Side-chain replacements in a minibinder against an HxlR-type helix-turn-helix protein

Target, an HTH hxlR-type domain-containing protein from Bacteroidota: MGVHDAMYVLGGKWKIYIITGLLFSPMRYSELLRNITGISGKALSRELKEMETNHLIKRTVNDTAPISVTYELTEYGQSTRSIIGVLSEWGEEHRELIVKGRES

Starting binder, a 65-residue minibinder: SRIAELRQRLRELLGEMEAVLDSFDQAKREGKASKPVRREIFRIFKIPLEEWLPVAEELRRLLAQ

Predicted starting complex, target first:
Amino acid sequence: MGVHDAMYVLGGKWKIYIITGLLFSPMRYSELLRNITGISGKALSRELKEMETNHLIKRTVNDTAPISVTYELTEYGQSTRSIIGVLSEWGEEHRELIVKGRES
Amino acid sequence: SRIAELRQRLRELLGEMEAVLDSFDQAKREGKASKPVRREIFRIFKIPLEEWLPVAEELRRLLAQ
């Protein structure tokens, strides 16, 4: 349902910021927290868990010293219907936003 | 009209966001998309995005009337 897809993306502005940040680079938790102004650690952790469950991002535990955790978009999250395409369709056609993956 | 003004502003802001993505694509092609460059590109991308969201919300409210 298109309404649910749009509400998922726009219903949490933090998801939009997380997705757009990860479009440019994988990021560690601390980088996301620092670069998304106003988000709390509790909110960031909640959003990351939800997005991982929904297959938008993947979490990697790196075998480094010290151990590090990074997040990056999945193929689904990197689709050619990126956040730009979703926002464009909403703004131009007054349609409910639809978050869908497709090949680039 | 107000609706037309908001739609035009949304298109302008999306254009700004697309231009940032084009710059990122160019940096990648040139081998210049270092971590500092990617961080700066995200910072610049957030500027039009932060305006887009409330403008889109106002448009949604007007269309629901």

The site is a mostly helical, largely nonpolar surface. One stretch of the target supplies I16, Y17, T20, G21 and F24, followed by a loop carrying S25 and M27 and a helix carrying N35. A later helix adds I84, L87, S88 and W90. The binder meets this surface with two helices, presenting L14, E18, L21 and F24 from the first and a face running from R38 to R60 from the second. Both chains have a phenylalanine at position 24.

All structures and outcomes here are computed, with no experiment to confirm them. Each variant is made from the baseline, meaning the best design so far, and is compared with it.

Predicted binding verdict, F45S in the binder: worsened. In the baseline, F45 on the second helix rests against target T20 and F24. Serine is small and polar and probably leaves that surface uncovered, although the variant cannot be placed reliably enough to show its contacts. F45 stays.

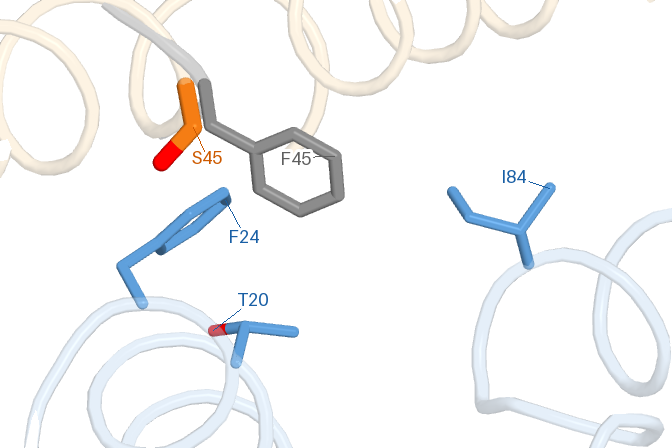
F45S laid onto the earlier design's pose, with the old side chain in gray, the new one in orange and target T20, F24 and I84 in blue. Only one of the repeated predictions is pictured each time, with dashes for its possible hydrogen bonds; the text counts only contacts that most of the models share.

With the L49M replacement, binding to the target is expected to decrease relative to the baseline. Binder L49, one turn beyond F45, lies against target I16 and Y17. Methionine is also nonpolar, but it is unbranched and more flexible, so the shape of leucine may matter here. The variant has no dependable bound structure to check this against, and L49 is kept.

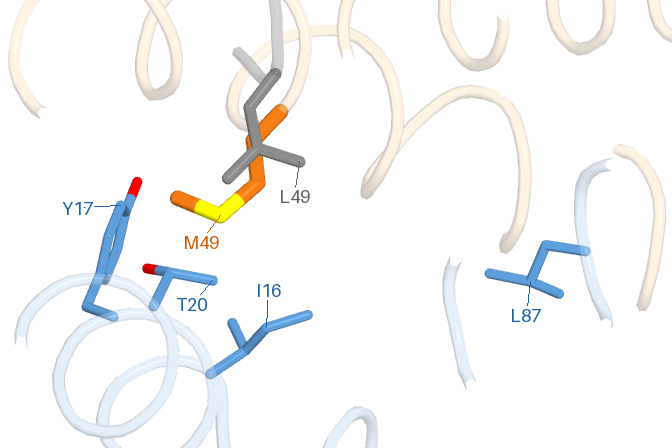
L49M with target I16, Y17, T20 and L87.

With F42I installed, the design is predicted to be an inferior binder. The ring of binder F42, on the second helix, spans target T20, G21, F24, M27 and N35. Glycine has no side chain, so target G21 plausibly leaves a hollow that a flat ring fills better than the shorter, branched isoleucine. Where the variant sits is uncertain, and the baseline is unchanged.

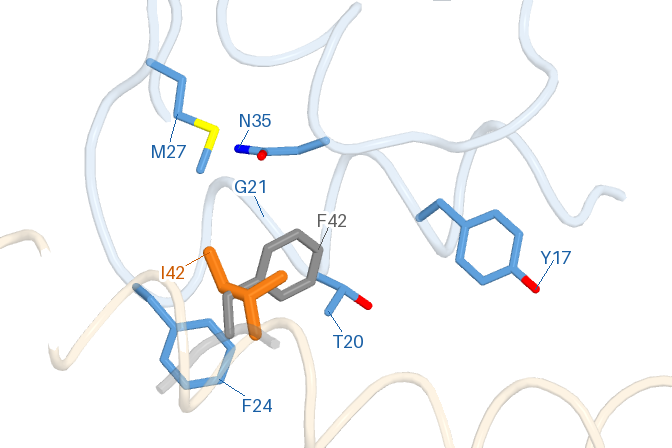
F42I among target Y17, T20, G21, F24, M27 and N35.

The binder with F24I is a weaker predicted hit than the baseline. Binder F24, on the first helix, meets target F24. Isoleucine keeps the nonpolar character but gives up the pairing of two aromatic rings, which may account for the loss. No trustworthy arrangement emerges for the variant, and the replacement is dropped.

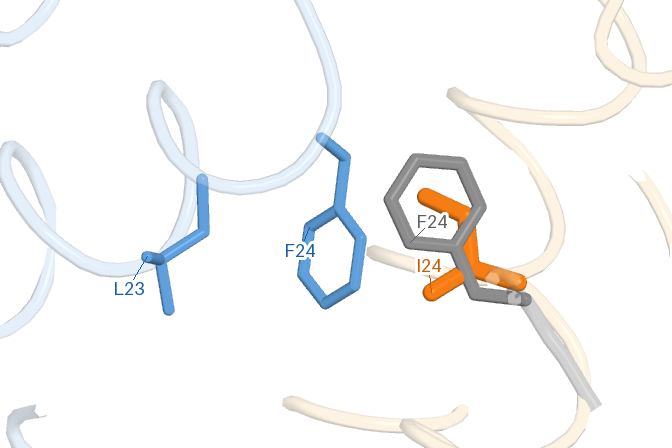
Binder F24I laid onto the earlier design's pose, beside target L23 and F24.

The short version for E18Y: worse predicted binding. E18 on the binder's first helix leans on target I84. An aromatic ring might seem a good partner for isoleucine, but the variant does not settle into a clear position on the target. The original contact alone does not explain the loss. E18 stays.

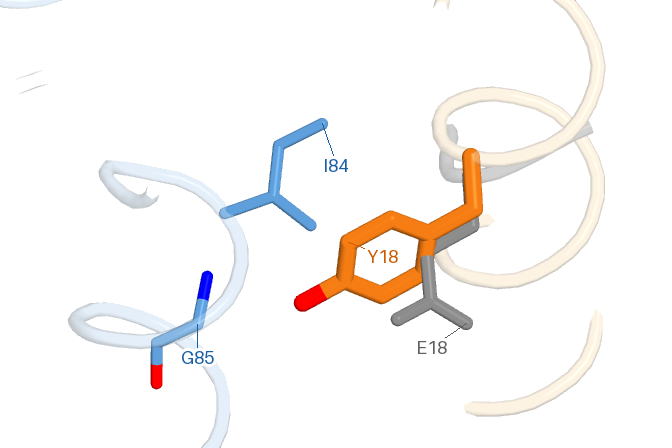
E18Y next to target I84 and G85.

Predicted binding verdict, L53F in the binder: improved. On the second helix, L53 touches only target Y17, whereas F53 keeps that contact and also reaches target K13 and I16. The larger ring probably covers more of this patch, where the hydrocarbon part of a lysine can serve as a packing surface too. L53F is carried forward into the new baseline.

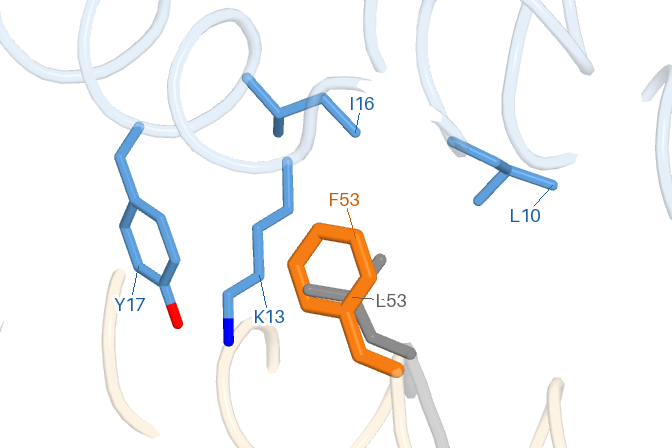
L53F with target L10, K13, I16 and Y17.

Once R60P is introduced, binding is expected to decrease sharply relative to the baseline. Binder R60, late in the second helix, lies against target W90, and the variant yields no reliable complex. Proline lacks the backbone NH needed for helical hydrogen bonding, so it probably distorts this end of the helix as well as removing the long side chain. R60 is retained.

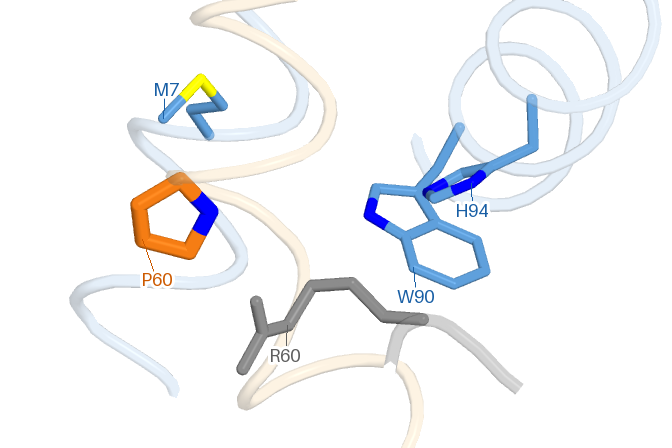
R60P laid onto the earlier design's pose, near target M7, W90 and H94.

With R60S installed, the design is predicted to be an equivalent binder. Serine loses the contact with target W90 and only grazes target H4. The arginine's contact therefore seems dispensable, which supports the idea that the cost of proline comes from the backbone. The baseline keeps R60.

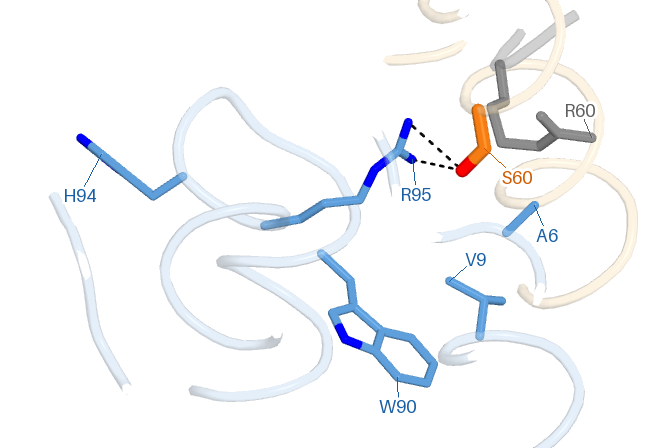
R60S with target A6, V9, W90, H94 and R95.

The binder with L59V is a weaker predicted hit than the baseline. L59, on the second helix, has no persistent contact with the target, and the variant's placement is unresolved, so contacts offer no explanation. Valine favors helices less than leucine does, and one possibility is that it unsettles the binder's own fold. L59 stays.

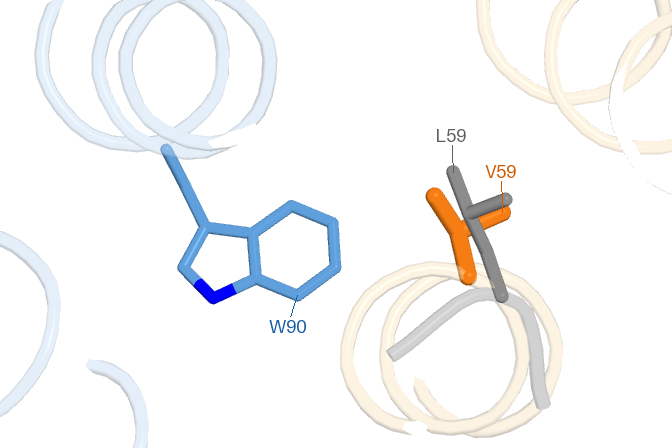
L59V laid onto the earlier design's pose, with target W90.

The short version for E50I: binding is expected to be worse. E50 on the binder's second helix sits against target Y17. Glutamate can lay its methylene groups on a ring while keeping its charge in water, and the stiffer, wholly nonpolar isoleucine may suit that role poorly. The variant's bound geometry is too uncertain to confirm this, and E50 is kept.

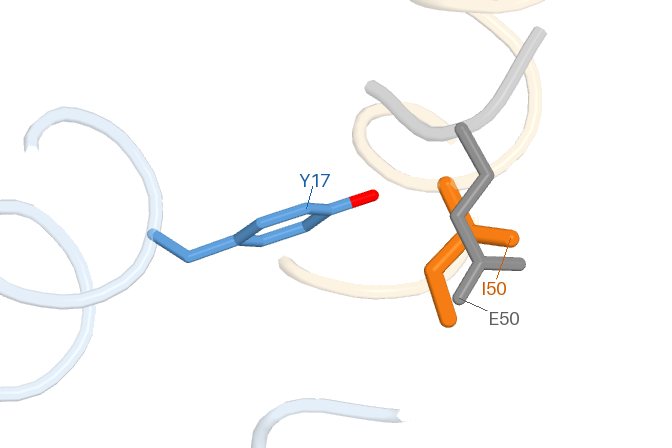
E50I beside target Y17.

Predicted binding verdict, R60K in the binder: steady. Lysine preserves the positive charge but only brushes target W90, where arginine makes fuller contact. As with serine, loosening this contact has no clear cost, so position 60 appears tolerant provided the residue can fit a helix. The baseline does not change.

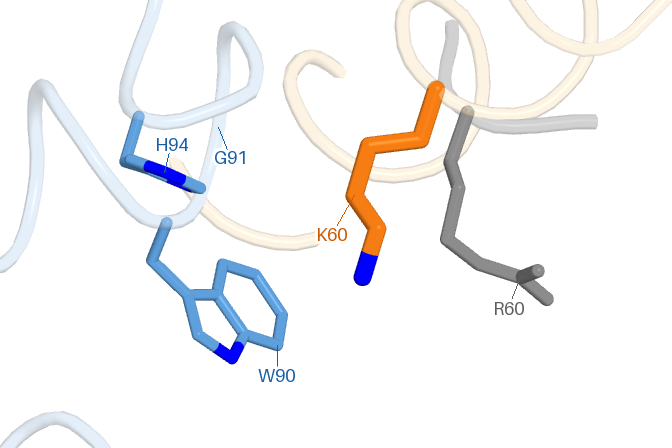
R60K with target W90, G91 and H94.

With the I41F replacement, binding is expected to increase relative to the baseline. Position 41 on the binder's second helix contacts target F24 both before and after, so the gain involves no new partner. A likely reading is that a ring fits the target's ring more closely than isoleucine does, joining binder F24, F42 and F45 in an aromatic enclosure. The baseline now carries I41F/L53F.

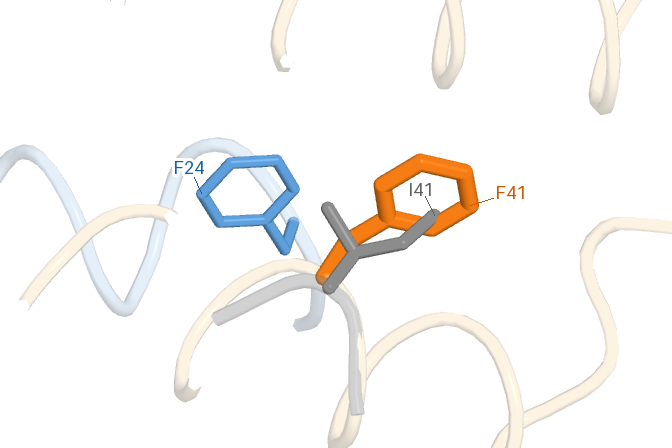
I41F beside target F24.

With L14V installed, the design is expected to bind about as well as the baseline. L14 on the binder's first helix rests on target L87 and S88, and valine reaches both despite being a carbon shorter. The full length of leucine appears unnecessary here. The replacement is not carried forward.

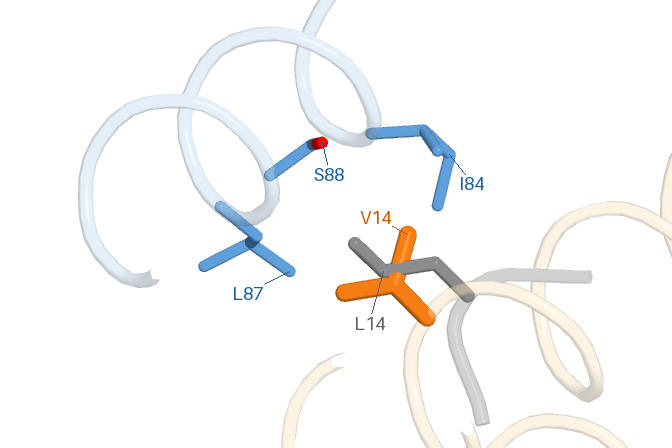
L14V with target I84, L87 and S88.

The binder with L63M is predicted to be a comparable hit to the baseline. Position 63 lies near the end of the second helix, and neither leucine nor methionine engages the target consistently from there. A conservative exchange outside the contact surface plausibly changes little. L63 stays.

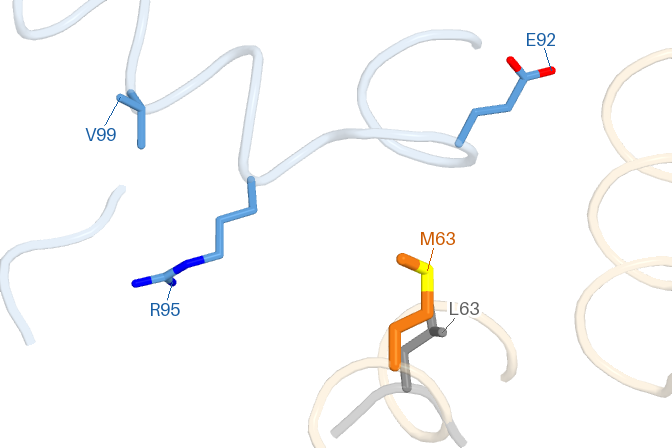
L63M with target E92, R95 and V99.

The short version for F42Y: likely no change in predicted binding. Tyrosine retains the ring's contacts with target T20, G21, F24, M27 and N35 and adds a hydrogen bond to the backbone of target Y17. That bond may only repay the cost of taking the hydroxyl out of water. Together with F42I, this suggests that the aromatic ring is what position 42 needs. The baseline keeps F42.

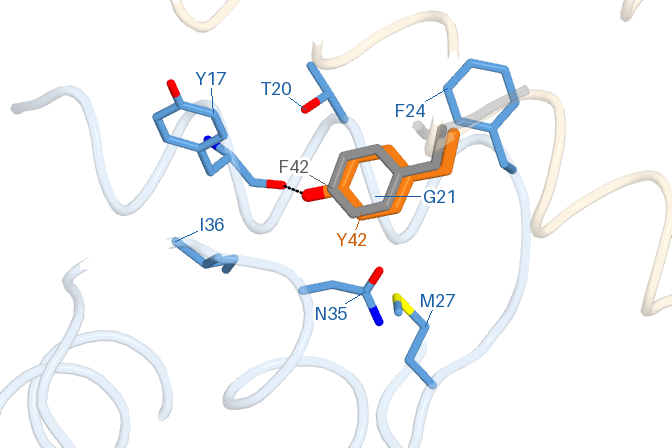
F42Y among target Y17, T20, G21, F24, M27, N35 and I36.

Predicted binding verdict, R39M in the binder: improved. R39, early in the second helix, makes no lasting contact with the target, whereas M39 settles against M27 in the target's loop. Binder K35 also gains a contact with target S25. A flexible nonpolar side chain probably suits the target's methionine better than a charged one, though its share of the gain cannot be separated from the shift at binder K35. The baseline becomes R39M/I41F/L53F.

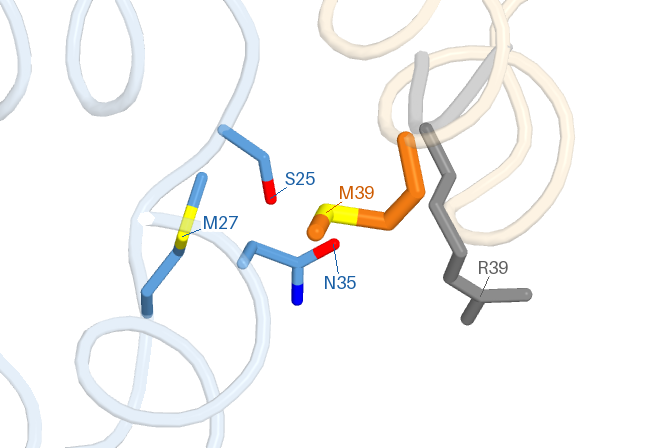
R39M with target S25, M27 and N35.

Once L14M is introduced, binding is expected to stay level with the baseline. Methionine touches target L87 and S88 just as leucine does. With valine also tolerated, binder position 14 seems to accept nonpolar side chains of differing length and branching. This contrasts with position 49, where the same exchange is unfavorable. L14 is kept.

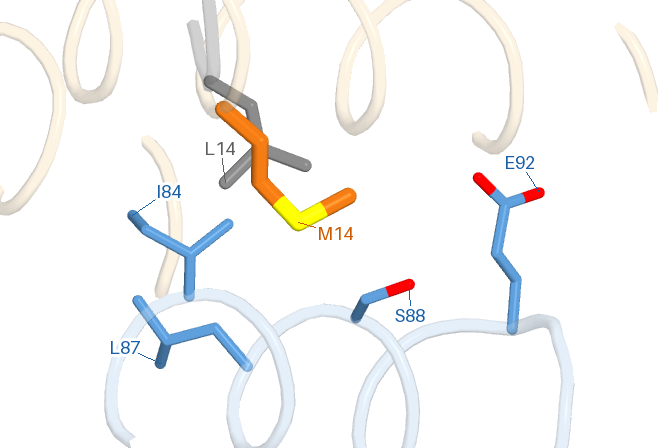
L14M with target I84, L87, S88 and E92.

With F24Y installed, the design is predicted to be an equivalent binder. Binder Y24 still lies against target F24 and adds a hydrogen bond to that residue's backbone. Elsewhere, binder V20 loses touch with target F24, and binder K35 with target S25. The new bond and these losses may offset one another. Tyrosine preserves the ring that isoleucine removes, which may be why it is tolerated. The baseline retains phenylalanine.

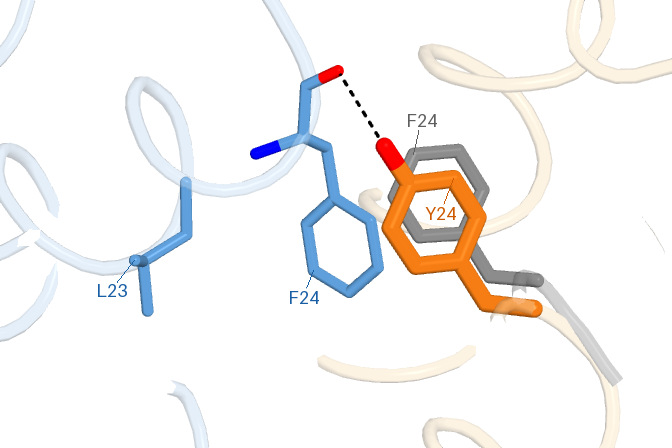
Binder F24Y beside target L23 and F24.

The binder with F45G is a weaker predicted hit than the baseline. Here F45 covers target T20, F24 and I84, while glycine holds no stable contact. Binder L49 picks up target T20, but binder K35 loses target S25, and binder R7 comes close to the likewise positive target R95. Glycine may also loosen the helix, yet serine is unfavorable here too, so loss of the ring is the simplest shared explanation. F45 stays.

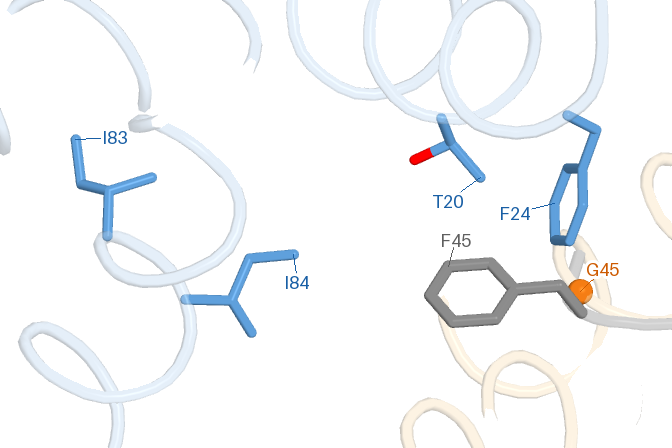
F45G with target T20, F24, I83 and I84.

The best design overall carries R39M/I41F/L53F. It is predicted to bind far better than the starting binder, and its interface is modelled with confidence.

Final binder: SRIAELRQRLRELLGEMEAVLDSFDQAKREGKASKPVRMEFFRIFKIPLEEWFPVAEELRRLLAQ

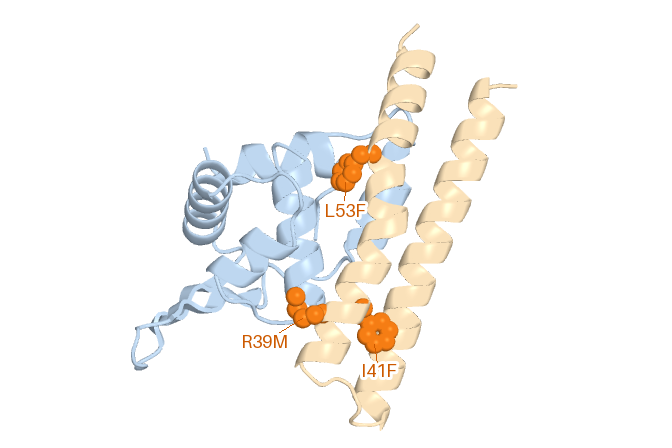
The whole final complex, with the target in pale blue, the binder in pale orange and the R39M/I41F/L53F side chains as orange spheres.

The predictions favor a binder that surrounds target F24 with nonpolar side chains, especially rings. Binder V20, L21, F24, F41, F42 and F45 all meet this residue, and binder R38 lies against it and hydrogen bonds to its backbone. Phenylalanine is preferred to isoleucine at binder positions 24, 41 and 42, and to serine or glycine at 45. Tyrosine is acceptable at 24 or 42, but its extra hydrogen bond brings no predicted advantage.

Around that core, the predictions favor leucine at binder position 49 and phenylalanine at 53 over target I16 and Y17, glutamate at 50 beside target Y17, and methionine at 39 against target M27. In the final model, binder K35 also hydrogen bonds to the backbone of target P26 and forms a salt bridge with target E31, while binder M17 and W52 between them cover target I84, L87 and W90, though no variant tests these positions. There is more freedom at binder position 14 (leucine, valine or methionine), 60 (arginine, lysine or serine) and 63 (leucine or methionine).

The predictions argue against removing the core rings and, most strongly, against proline at binder position 60. They also disfavor E18Y, L49M, E50I and L59V, so neither added hydrophobicity nor a conservative exchange is automatically safe. Nonpolar bulk appears to help where its shape suits the target surface facing it.